Client: Which surface of the target, a DUF4397 domain-containing protein from Pedobacter, does the minibinder cover?

Consultant: A patch made mostly of loops, mixing exposed hydrophobic side chains with polar and charged ones. Two binder helices lie against it. Both the structures and the binding effects here are computed, and neither is measured.

Client: The target sequence is MKIFTSIYSSKITRIAAALLLTASALTFSSCSKDEMETTSISGLMVVNASPSYGTYNVYINNIVSPVNTKGALPFMGTTAPYINITPGANILKFTTASNTESVYTETTNLDKDKAYSYYLINDRPNLSGLLVQDDLSLTSAEKAFVRFINLSPDAGSLDLAISGGAVLVGDKAFKSASDFISADAKPYTLELKSKQSGAVLATIKDVTLTAGKMYTVVAGGFTTPGELQQPLRIEVITNR

The starting binder, our first reference, is MSKQLSKLERYRAFDALMEQYHAKARRLGLDNSDPSLKEIRERLTDVAKYISKGGKDQAKFEELYDKALEAIEKD

What does the edit Asp75→Asn do?

Consultant: The calculation is indifferent to it. This removes a negative charge at the binder's tail, where neither side chain keeps any contact with the target. The reference stays.

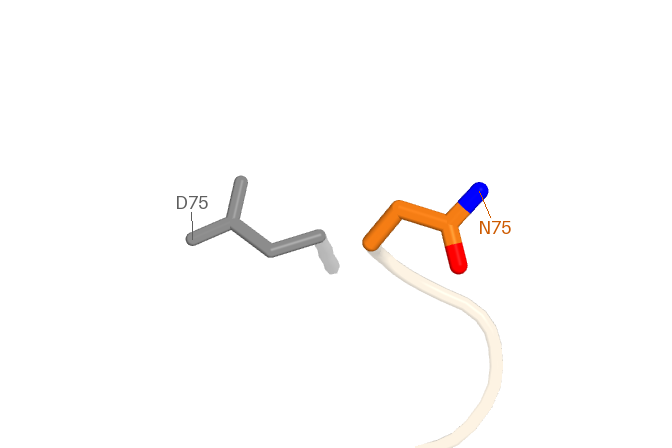
Asp75→Asn, with the old side chain gray and the new one orange; target residues, blue in these close-ups, are too distant to appear. In every panel, a dashed line is a polar contact in that particular model; the text goes by what most predictions agree on, which may be fewer bonds.

Client: And His22→Tyr, in the first helix?

Consultant: That is a large predicted gain, and it becomes the reference. Both rings rest against target Arg124, so the partner is unchanged. Tyrosine's larger aromatic face may offer better stacking with the arginine's flat, positively charged group.

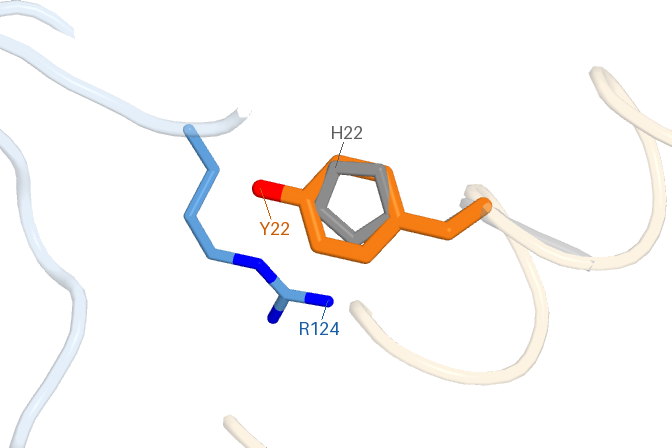
His22→Tyr beside target Arg124, with the old binder overlaid on the new pose.

Client: What about Tyr65→Phe?

Consultant: It is computed to be neutral and is not kept. This third-helix position makes no lasting target contact with or without its hydroxyl.

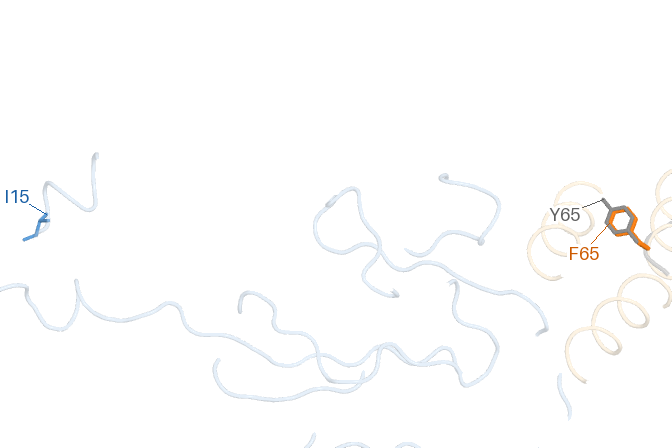
Tyr65→Phe, with target Ile15.

Client: How does Met18→Glu fare?

Consultant: It is predicted to destabilize the complex greatly, so methionine stays. In the first helix, Met18 nestles against target Leu228, whereas glutamate only grazes Leu228 and Gly54. A carboxylate is costly to strip of water, and a leucine probably offers little in return.

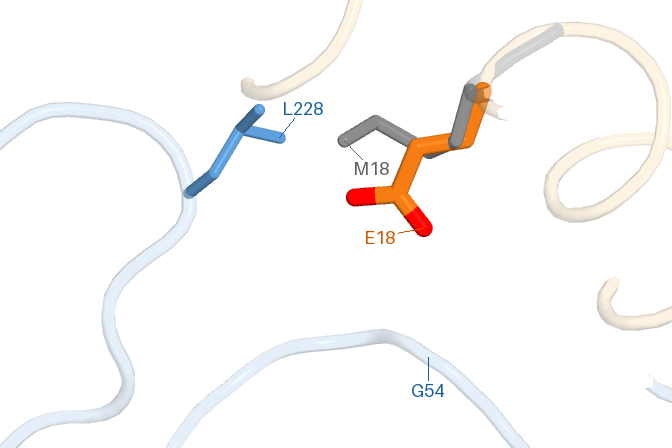
Met18→Glu, with target Gly54 and Leu228.

Client: What happens with Arg41→Met, in the second helix?

Consultant: The calculation strongly disfavors it, and we keep arginine. Methionine still lies against target Glu227 and Leu228, but cannot form arginine's salt bridge to Glu227. The binder repositions: its Lys38 also loses Glu227, and its Phe14 leaves Leu228. A new hydrogen bond from binder Thr45 to Glu227 apparently cannot make up for both salt bridges.

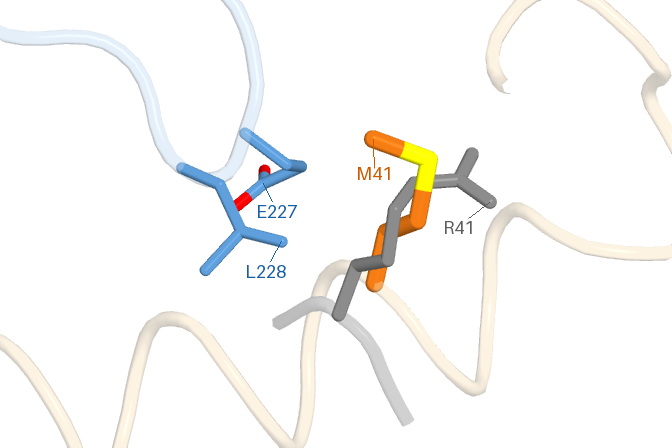
Arg41→Met, with target Glu227 and Leu228.

Client: And Ser52→Val, further along that helix?

Consultant: This is predicted to bind more tightly and becomes the reference. Both residues contact target Tyr53, though the binder settles differently. Valine's methyl groups plausibly suit the aromatic ring better than serine's hydroxyl does.

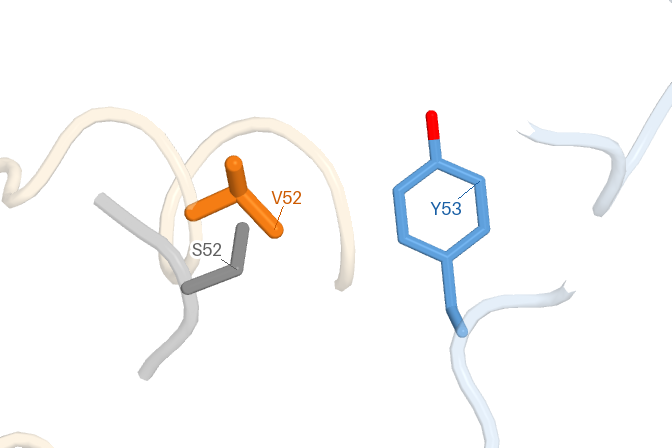
Ser52→Val beside target Tyr53.

Client: What does Ala48→Gly do, one turn away?

Consultant: It is computed to be favorable and is carried into the reference. Alanine leans on target Tyr53, while glycine hardly reaches it, and binder Leu44 loses target Leu228. In exchange, binder Phe14 meets target Gly54, and binder Asp15 gains a hydrogen bond to the backbone of target Thr55. Glycine usually costs helix stability, but removing the methyl may let the first helix seat better.

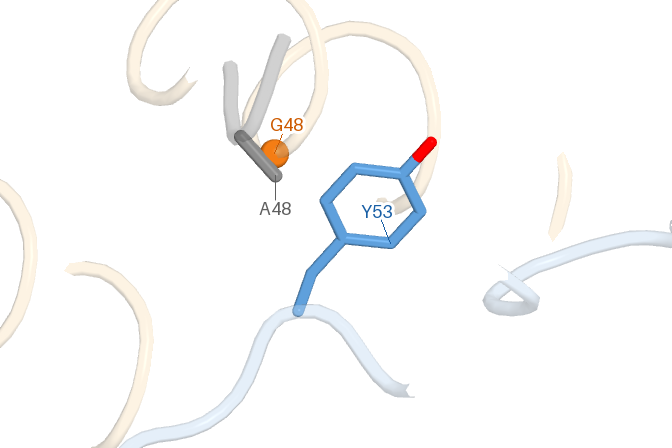
Ala48→Gly beside target Tyr53.

Client: How about Tyr65→Leu?

Consultant: The predicted binding is essentially unchanged, and the reference stays. Leucine, like tyrosine, has no persistent target partner. Binder Asp15 loses its hydrogen bond to the backbone of target Ala97, without an evident penalty.

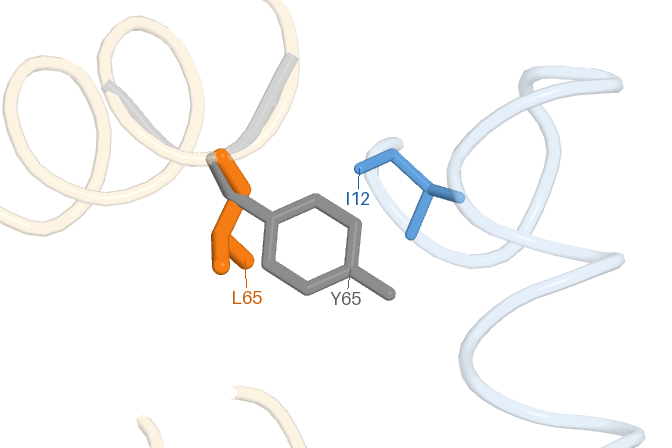
Tyr65→Leu near target Ile12, with the old binder overlaid on the new pose.

Client: And Tyr65→Phe on the present reference?

Consultant: It is again neutral in the calculation and is set aside. The binder's placement changes, but neither ring engages the target consistently.

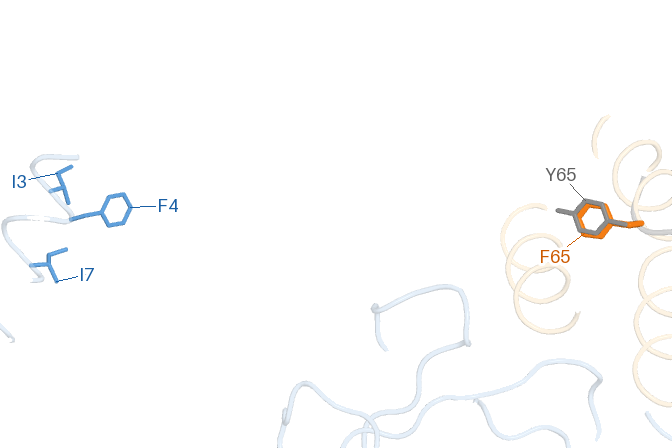
Tyr65→Phe, with target Ile3, Phe4 and Ile7.

Client: What comes of Arg41→Val?

Consultant: It is predicted to bind more weakly, so arginine remains. Valine keeps contact with target Glu227 and Leu228, but the binder moves, and the salt bridges from positions 41 and 38 both disappear. Binder Glu42 now touches Glu227, and Thr45 hydrogen-bonds to it. As with methionine, the missing positive charge is the likely cause.

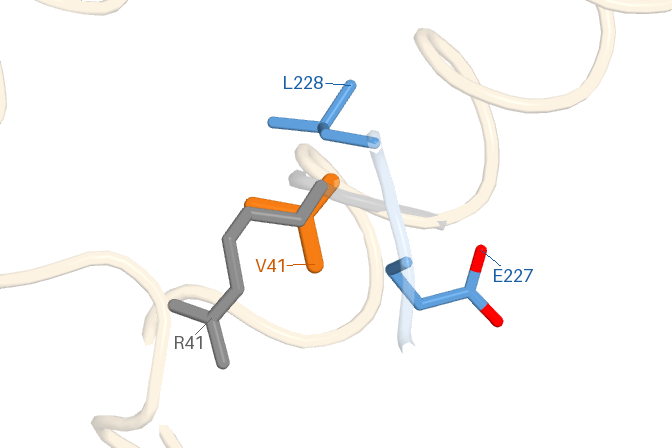
Arg41→Val, with target Glu227 and Leu228.

Client: What about Tyr11→Phe, in the first helix?

Consultant: The calculation shows no real preference, so tyrosine stays. Either ring sits against target Thr55 and Pro74, suggesting that the hydroxyl adds little.

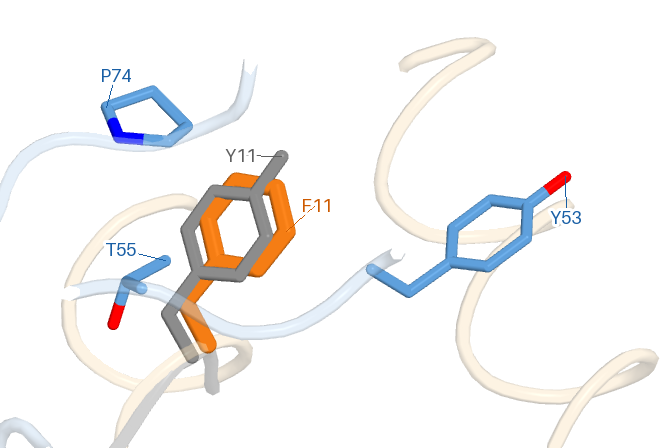
Tyr11→Phe, with target Tyr53, Thr55 and Pro74.

Client: And Asp15→Ala, a turn further on?

Consultant: That is a large predicted loss and is dropped. Aspartate hydrogen-bonds to the backbones of target Thr55 and Ala97, and to the Thr55 side chain. Alanine merely touches Thr55, the binder shifts, and its Phe14 loses target Gly54. The carboxylate seems to anchor this helix through bonds that a methyl cannot make.

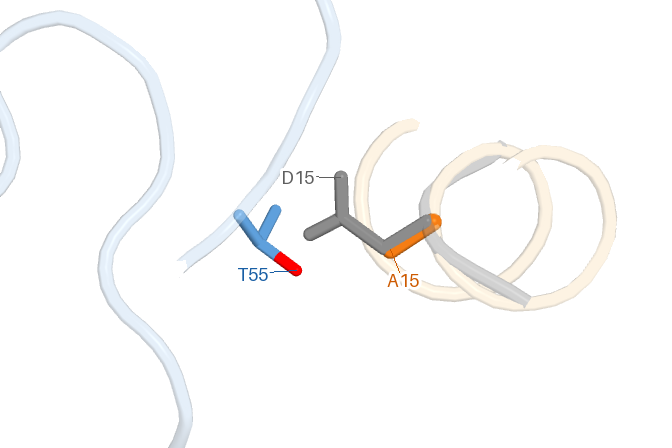
Asp15→Ala beside target Thr55, with the old binder overlaid on the new pose.

Client: How does Ala16→Val do, next door?

Consultant: It is predicted to leave the complex about as stable, and is not adopted. Alanine brushes target Ser98, while valine meets target Ala18 in an altered binding position. That small hydrophobic contact brings no apparent benefit.

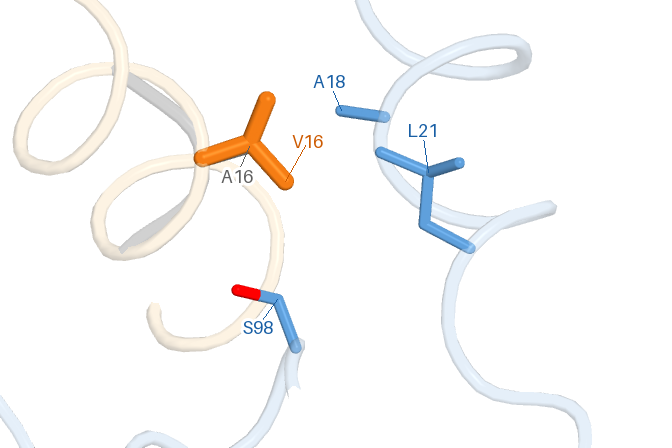
Ala16→Val, with target Ala18, Leu21 and Ser98 and the old binder overlaid on the new pose.

Client: What about Arg12→Lys, in the same helix?

Consultant: It is computed to be neutral, and the reference holds. Arginine only skims target Ile15, Ala97 and Ser98, while lysine rests on Ser98 as the binder adjusts. Both are long and positive, and neither forms a salt bridge with the target, which may explain the tolerance.

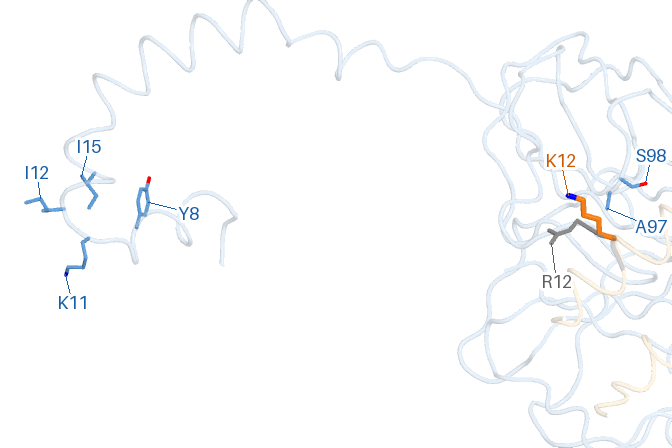
Arg12→Lys, with target Tyr8, Lys11, Ile12, Ile15, Ala97 and Ser98.

Client: And Thr45→Phe, in the second helix?

Consultant: It is strongly disfavored by the calculation, so threonine is retained. Threonine hydrogen-bonds to the backbone of target Leu228. With phenylalanine, the binder cannot be placed reliably, so its new contacts are unknown. The lost hydroxyl, the added bulk or both could be responsible.

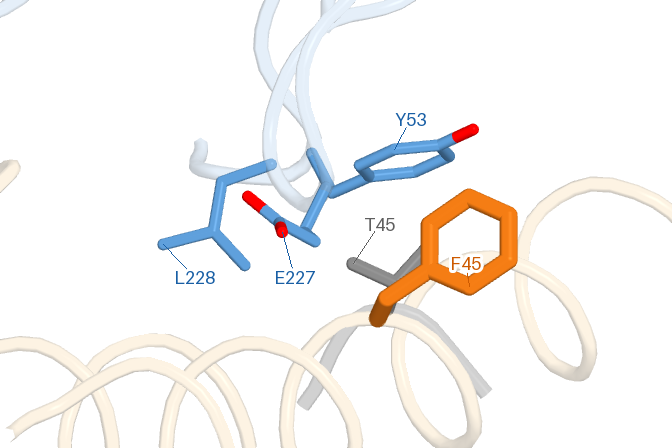
Thr45→Phe, with target Tyr53, Glu227 and Leu228.

Client: What does Glu9→Gln do?

Consultant: It brings neither a predicted gain nor a loss, and is not kept. This first-helix position has no stable target contact, whether charged or neutral.

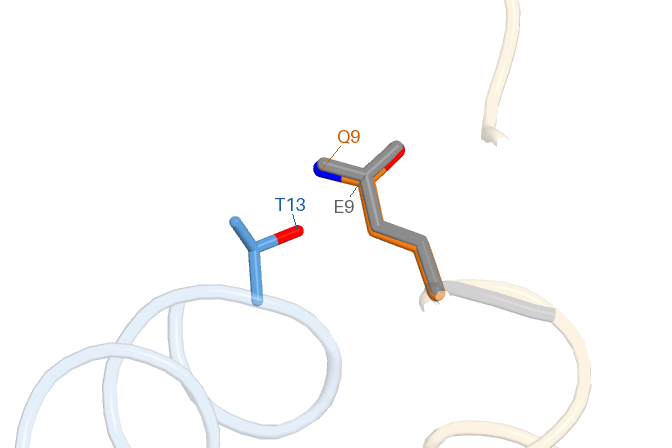
Glu9→Gln near target Thr13, with the old binder overlaid on the new pose.

Client: Which design is best overall?

Consultant: The one carrying His22→Tyr + Ala48→Gly + Ser52→Val. It is predicted to bind far more tightly than the start, with a confidently modelled interface. Its sequence is MSKQLSKLERYRAFDALMEQYYAKARRLGLDNSDPSLKEIRERLTDVGKYIVKGGKDQAKFEELYDKALEAIEKD

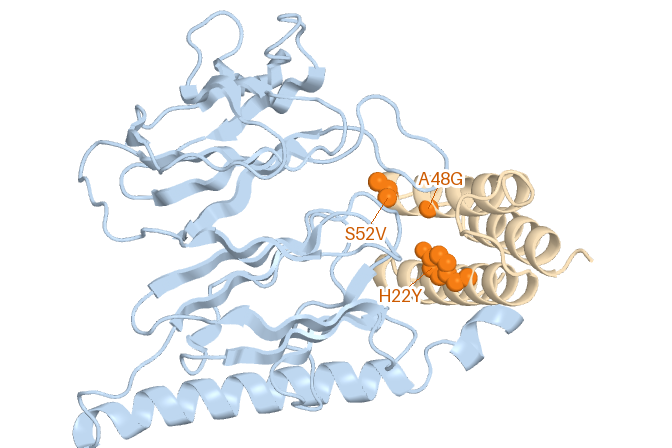
The final complex, with the target pale blue, the binder pale orange and the side chains that differ from the start as orange spheres.

Client: So what does this target want from a binder?

Consultant: The predictions favor a few polar anchors with close-fitting nonpolar contacts around them. In the binder's first helix, that means Asp15 bonding to target Thr55 and Ala97, hydrophobic Met18 against target Leu228, and Tyr22 against target Arg124. Either tyrosine or phenylalanine serves at position 11. Binder Phe14 contacts target Tyr53 and Gly54, and binder Glu19 pairs with Arg124, though no step tests those two.

In the second helix, they favor positive Arg41, accompanied by Lys38, at target Glu227, and the small, hydrogen-bonding Thr45 at the Leu228 backbone. Beside target Tyr53, they prefer glycine at binder position 48 and nonpolar valine at 52.

The edits tried at binder positions 9, 12, 16, 65 and 75 make little computed difference. What the predictions warn against is removing the carboxylate at 15, putting a negative charge at 18, replacing Arg41 with a nonpolar side chain, or placing a bulky ring at 45.